# A minibinder's sheet against the loops of a MIP18 family-like protein

The starting design is an 80-residue minibinder that lays its β-sheet across a loop-rich surface of a bacterial MIP18 family-like domain-containing protein. All structures and binding effects described here, however plausible, are predictions and have not been measured.

Target, possibly one domain of the full protein: METCLREEHCLEVLKTCYDPELPVNIVDLGLIYACRLTKRPEGGHEVLVQMTLTAPGCPMSDQLKREVEEKLMDLSGVHRARVELVFDPPWDTSRMTEAARLQLGLM

Starting binder: GSHRARLTRYYRRRGNVHMTFRTRDYVFFFVLYPDLTLSVHVFRRSSSRFLAYERIRLRRRRGYVRIARRLIRRLLRELQ

Computed backbone of the complex, before any changes:
């Protein structure tokens, strides 16, 4: 049985990861700038996630990064998962989905 | 004062205390860490605009809600 790993599978996993300070998952908060899958010749995939934070220097940033990597590694077909923290462009509220706005009480 | 921000959400997660306060125009998301760091995110409700993020270090855990309310009062003055 071949593994049919696609970006949407990774995004579903990422939606289970919450911002350590705001009560919203990191996808709806707009923290995910890129999610790239690279198929390995030996089998499986490498997943690279470029992720930002609402404010640089959050005390929990390393813990969030590790949580994301671990959960992505739980997907069948993922050989390696890496999260790169990026701060350019800076996060802003226009990146939030409507669901995030509702969950934060901003609508 | 009598126009206090209303505490609308309170919970603990992974050793941290999370508190959400609301006023008519703003929402404040606080986290109190075990090392007594207290962080706050401030949003304007009508526009969803992220306005401010601050961290302060408390001297002691006792009274952290009162300290959060004092910080809200200061921030409200600055946002005028």
């Amino acid at each position: 049985m071949e593994t049919c790993l696609r970006e949407e599978h990774c995004l579903e996993v990422l939606k289970t990861c919450y911002d350590p300070e705001l009560p919203v998952n990191i996808v709806d908060l707009g923290l995910i700038y890129a999610c790239r899958l690279t198929k390995r010749p030996e089998g499986g995939h490498e997943v690279l996630v470029q992720m930002t934070l609402t404010a640089p220097g959050c005390p929990m940033s390393d813990q969030l990064k590790r949580e994301v990597e671990e959960k992505l590694m739980d997907l069948s077909g993922v050989h390696r998962a890496r999260v790169e923290l990026v701060f350019d462009p800076p996060w802003d509220t226009s990146r939030m989905t409507e669901a995030a706005r509702l969950q934060l009480g901003l609508m | 004062g009598s126009h206090r921000a209303r505490l609308t959400r309170y919970y603990r997660r992974r050793g941290n205390v999370h508190m959400t306060f609301r006023t008519r125009d703003y929402v404040f998301f606080f986290v109190l860490y075990p090392d007594l760091t207290l962080s706050v995110h401030v949003f304007r409700r009508s526009s969803s605009r992220f306005l401010a993020y601050e961290r302060i270090r408390l001297r002691r855990r006792r009274g952290y809600v009162r300290i959060a309310r004092r910080l809200i009062r200061r921030l409200l003055r600055e946002l005028q």

At the centre is target Glu21, hydrogen-bonded by binder Tyr33, Ser39 and Tyr53. Binder His41 rests against target Glu21 and Leu22 and hydrogen-bonds to target Thr54. Nearby, binder Phe29 covers target Leu22, Pro23 and Leu104, while binder Phe43 sits among target Leu22, Trp91, Thr93 and Leu106. The binder loop between strands 4 and 5 extends this largely hydrophobic patch.

## The face of the sheet

The first mutant combines R9S, H18Y and F43G, and its predicted binding is much weaker than that of the starting design, our reference. Glycine on strand 4 gives up nearly all of binder Phe43's packing, and Ser9 on strand 1 loses target Pro23. The new tyrosine on strand 2 does hydrogen-bond to the backbone of target Pro20. I suspect the missing ring, but the three changes cannot be separated.

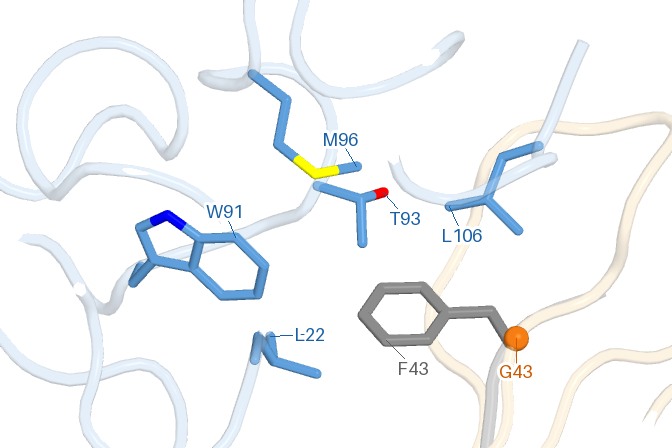
F43G, with the old side chain in gray, the new residue in orange, and target Leu22, Trp91, Thr93 and Leu106 in blue. Each close-up shows one of several predicted models, with close polar atoms joined by dashes; the text counts only contacts that most of the models share.

Y11F with R55E underperforms badly in silico. Binder Tyr11 only grazes target Pro23, so it has little contact to lose. Binder Arg55, on strand 5, hydrogen-bonds to the backbone of target Gly57 and lies against Pro59, whereas glutamate hardly reaches either. A shorter side chain that cannot donate that bond is a plausible culprit, though contacts also go elsewhere, including binder Arg14's salt bridge to target Glu67.

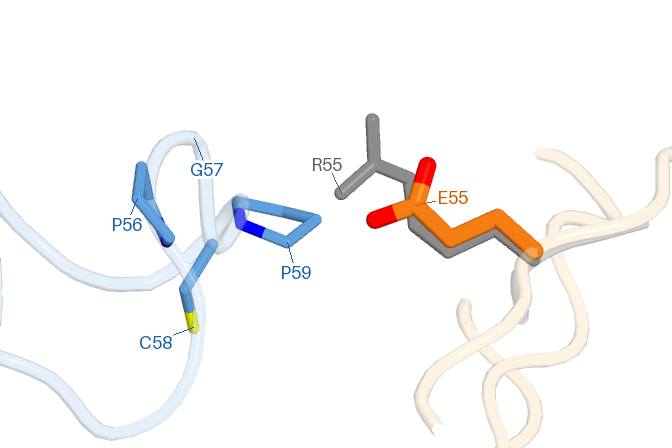
R55E beside target Gly57, Cys58 and Pro59.

With F43L and F50A, predicted binding is weaker. Of the phenylalanine's target partners, binder Leu43 keeps only Leu106, while Ala50 in the binder loop still meets target Trp91. Leucine is hydrophobic, but it may lack the breadth to span this patch.

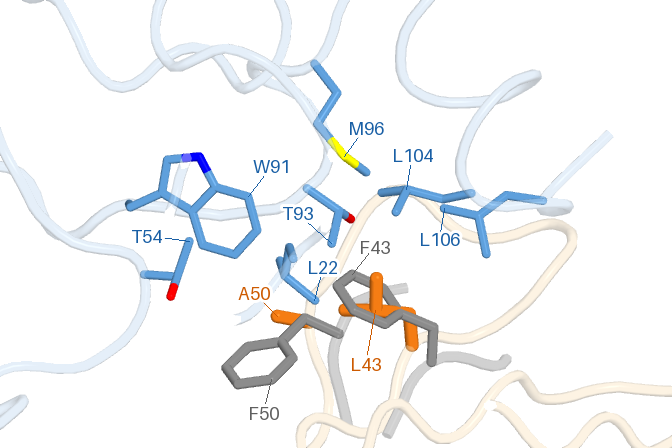
F43L and F50A with target Leu22, Trp91, Thr93 and Leu106.

The mutant carrying Y11M, H41Y and R49K falls far below the reference in silico. Binder positions 11 and 49 are marginal to begin with. On strand 4, Tyr41 keeps the histidine's contacts and adds a hydrogen bond to target Glu21, yet binder Phe43 and Phe50 both lose target Trp91. The larger ring may be accommodated at its neighbours' expense.

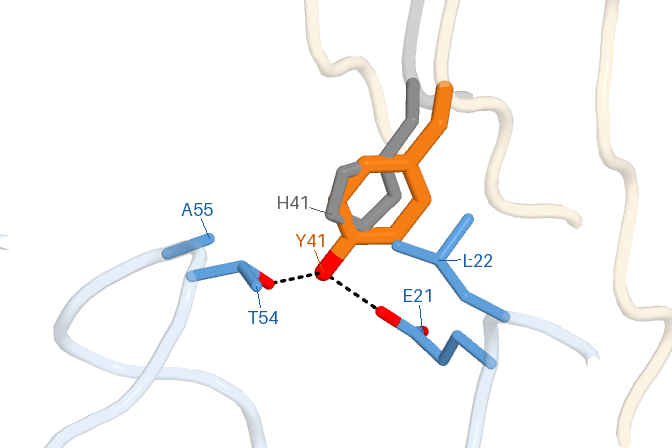
H41Y among target Glu21, Leu22, Thr54 and Ala55.

Pairing F43L with F50Y makes predicted binding much weaker. Binder Leu43 again holds only target Leu106, and binder Tyr50 stays on target Trp91. Binder His41 also switches its hydrogen bond from target Thr54 to Glu21, which suggests that the disturbance spreads to the polar centre.

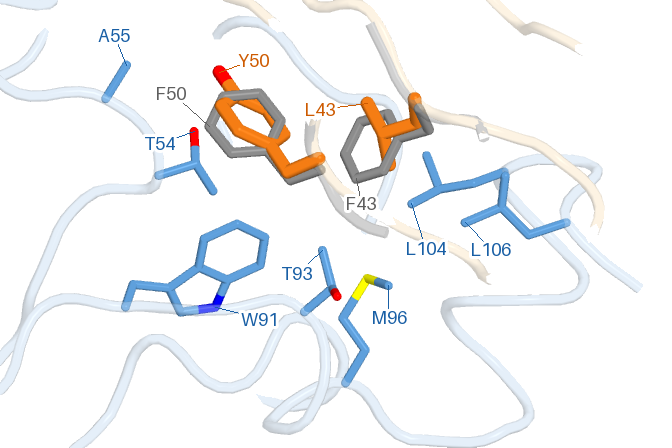
F43L and F50Y with target Thr54, Trp91, Thr93 and Leu106.

## Strand 4 and the adjoining loop

S48Y on its own underperforms in silico. Ser48, in the binder loop, hydrogen-bonds to target Arg101 and, through its backbone, to target Thr93. Tyrosine loses both bonds and lies against target Met96, Arg101 and Leu106. Its bulk may keep the loop from seating well.

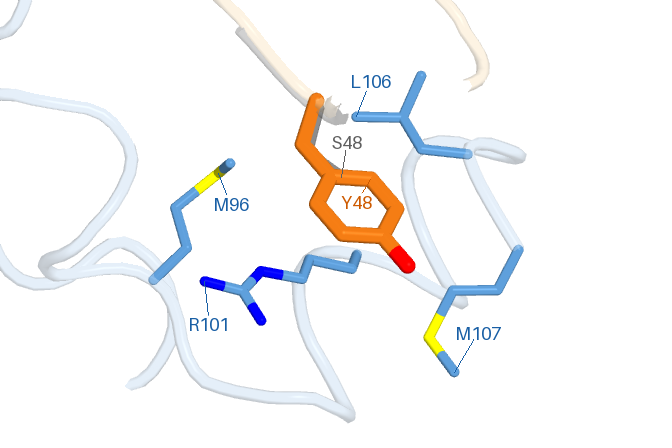
S48Y near target Met96, Arg101 and Leu106.

For H41K, predicted binding is weaker. Lysine preserves the histidine's contacts and adds a salt bridge to target Glu21. As in the mutant with tyrosine here, however, binder Phe43 and Phe50 come away from target Trp91, and binder Val27 also loses target Leu106. The charge pair apparently does not repay the lost packing.

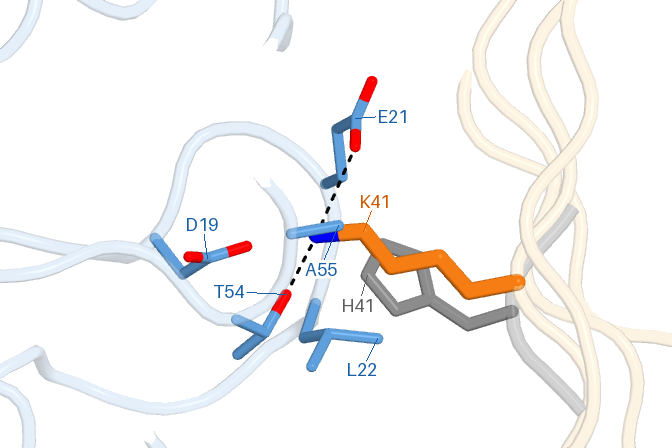
H41K beside target Glu21, Leu22 and Thr54.

S47T together with S48A outperforms the starting design in silico and becomes the reference. Binder Thr47 has no lasting target contact, and binder Ala48 keeps target Leu106 without the serine's hydrogen bonds. The contacts do not explain the gain, and neither change can be credited alone.

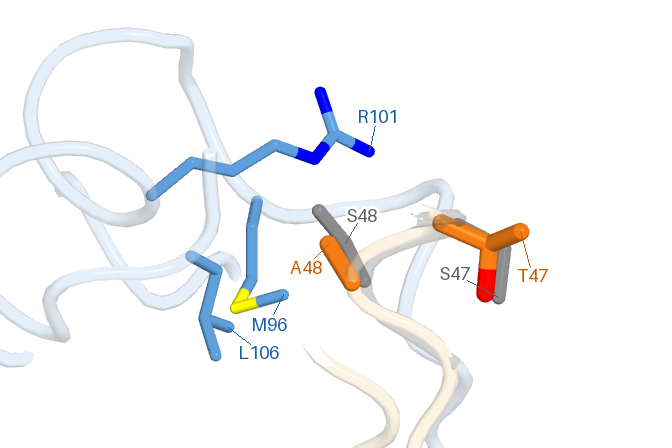
S47T and S48A near target Met96, Arg101 and Leu106.

On this background, H41L with the reversion A48S gives much weaker predicted binding. Binder Ser48 recovers its backbone bond to target Thr93. Binder Leu41 still lies against target Glu21 and Leu22, but its side chain cannot hydrogen-bond to target Thr54. Placing a purely nonpolar group beside a carboxylate is probably costly, and the reversion may contribute too.

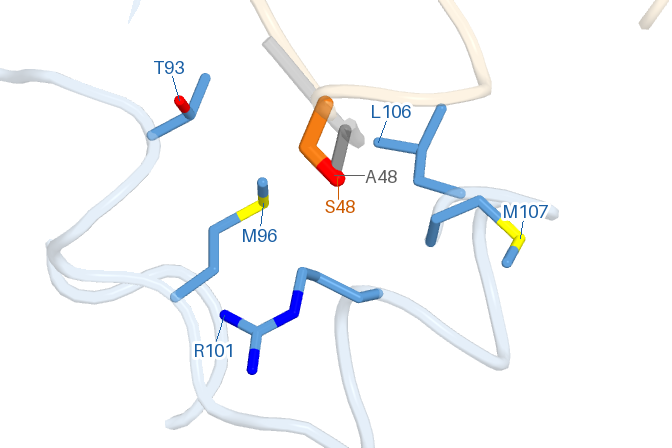
A48S with target Thr93, Arg101 and Leu106.

Combining R13L, V27T and F43L weakens predicted binding. Binder positions 13 and 27, on strands 1 and 3, make only glancing contact in this reference. Binder Leu43 leaves the ring's partners for target Leu104, and binder Ala48 loses target Leu106. New hydrogen bonds from binder Arg22 to the backbone of target Gly105 and Leu106 do not rescue the mutant. Leucine at 43 consistently covers less than phenylalanine, though always in the company of other changes.

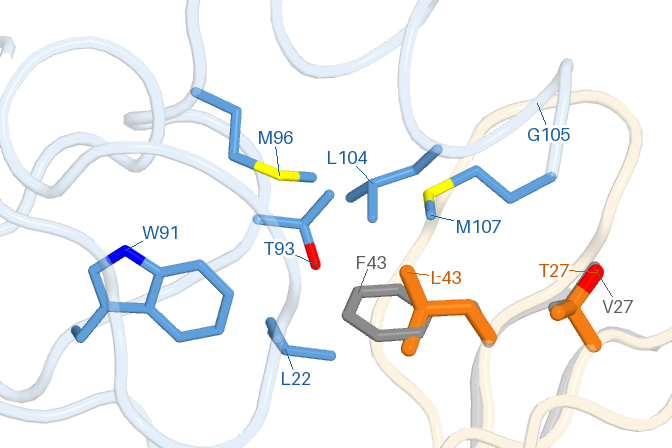
F43L and V27T with target Leu22, Trp91, Leu104 and Met107.

With S39T, predicted binding is stronger, and the change joins T47 and A48 in the reference. Threonine on strand 4 keeps the serine's hydrogen bond to target Glu21 and adds packing against target Glu21 and Pro59, although binder Tyr33 and Arg55, respectively, lose theirs on those residues. The extra methyl probably fills a small space, and β-branching also suits a strand.

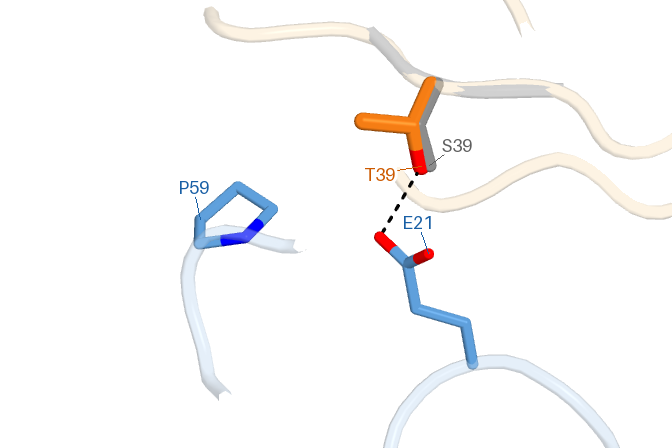
S39T beside target Glu21 and Pro59.

## The helix and the rim

L75I leaves predicted binding essentially unchanged and is not kept. This position in the binder's helix has no lasting target contact with either side chain, so a neutral result fits such a conservative swap.

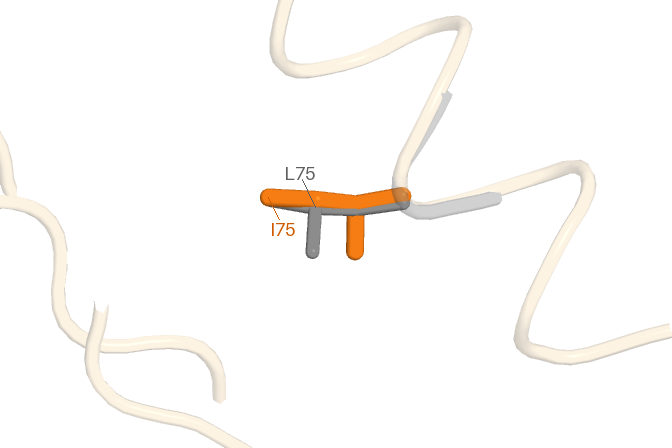
L75I, with no target residue close enough to draw.

S46R performs about level with the reference in silico, so the reference stands. Serine and arginine alike only brush target Met107 from the binder loop. Elsewhere binder Arg9 picks up target Pro23, without evident benefit.

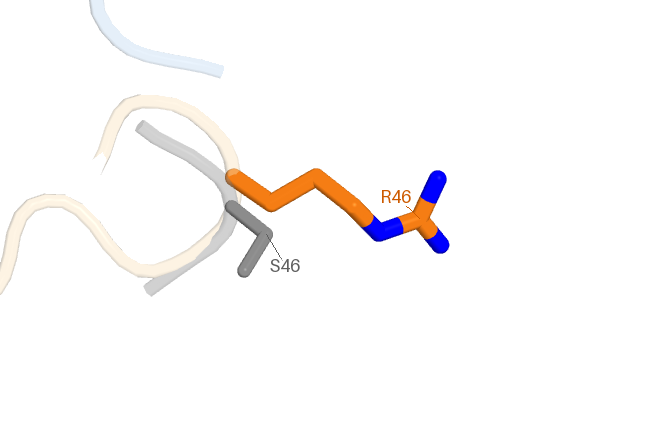
S46R, with no target residue near enough to show.

## Around target Trp91 and Thr54

The mutant with S46R, R49A and F50L outperforms the reference in silico, and all three changes carry forward. Binder Arg46 and Ala49 remain at the fringe, and binder Leu50 takes over the phenylalanine's contact with target Trp91. Binder Arg9 gains target Pro23, while binder Phe43 loses target Trp91. Since S46R alone is neutral, the gain probably involves R49A, F50L or the combination, but the contacts offer no clear cause.

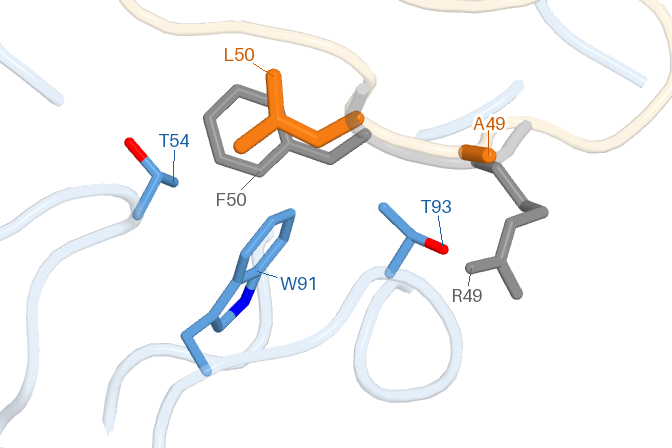
F50L and R49A with target Thr54, Trp91 and Thr93.

L50G makes predicted binding much weaker. Glycine loses the contact with target Trp91, and other contacts go with it: binder His41's hydrogen bond to target Thr54, binder Thr39's packing against target Pro59, and binder Arg45's backbone pairing with target Met107. New contacts form on binder strands 1 and 2, suggesting a shifted pose. A side chain at 50 probably anchors the loop, which glycine's flexibility may loosen further.

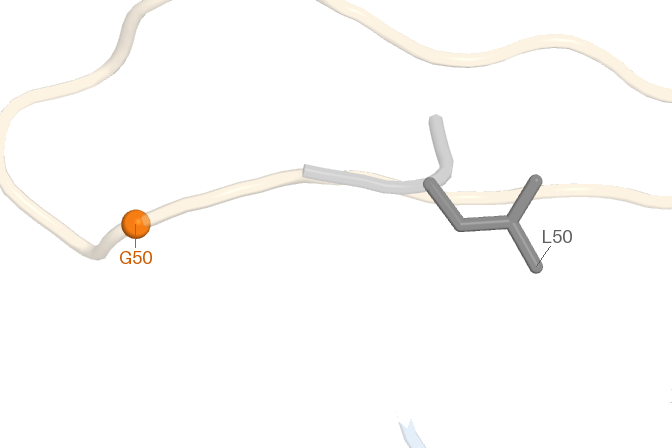
L50G, with the old binder laid onto the new pose and no target residue close enough to draw.

H41R underperforms the reference in silico. Like lysine, arginine retains the histidine's contacts and forms a salt bridge with target Glu21, but here binder Tyr53 loses both its hydrogen bond and its packing with that glutamate. Histidine seems to suit the site because it offers a polar contact without displacing its neighbours.

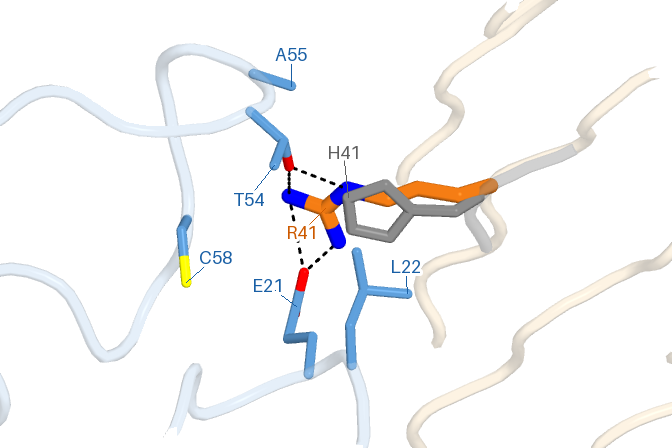
H41R among target Glu21, Leu22, Thr54 and Ala55.

## The whole interface

The best design carries S39T, S46R, S47T, S48A, R49A and F50L. Its predicted binding is much stronger than the starting design's, and its interface is modelled with confidence.

Final binder: GSHRARLTRYYRRRGNVHMTFRTRDYVFFFVLYPDLTLTVHVFRRRTAALLAYERIRLRRRRGYVRIARRLIRRLLRELQ

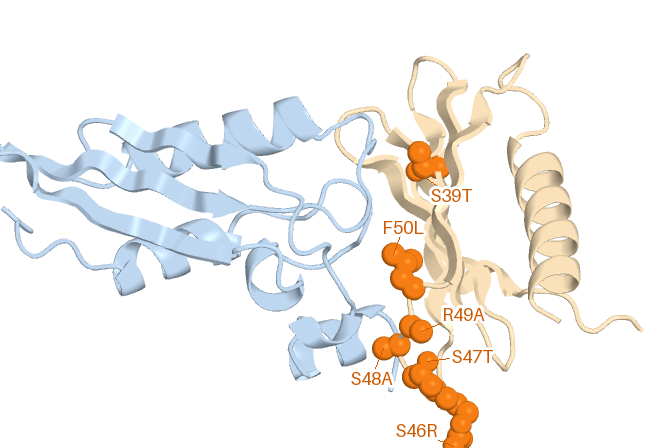
The final complex, with the target pale blue, the binder pale orange and the side chains that differ from the start as orange spheres.

The predictions favor a sheet that surrounds target Glu21 with neutral polar side chains: binder Tyr33, Thr39 and Tyr53 bond to it, and binder His41 lies alongside, reaching target Thr54. Threonine at 39 is the only improvement traced to a single change. At the edges, the best design keeps binder Arg55 on the backbone of target Gly57 and binder Arg14 paired with target Glu67.

Over target Leu22, Pro23, Leu104 and Leu106, the models favor hydrophobic cover from binder Val27, Phe29 and Phe43. The binder loop does best with a small residue at 48, whose backbone again bonds to target Thr93 in the final model, and a hydrophobic side chain such as leucine at 50 against target Trp91.

Single changes argue against lysine or arginine at binder position 41, tyrosine at 48 and glycine at 50. Combined changes argue, less directly, against tyrosine or leucine at 41, a smaller residue at 43 and glutamate at 55. In these predictions, an added salt bridge to target Glu21 is worth less than an undisturbed fit around it.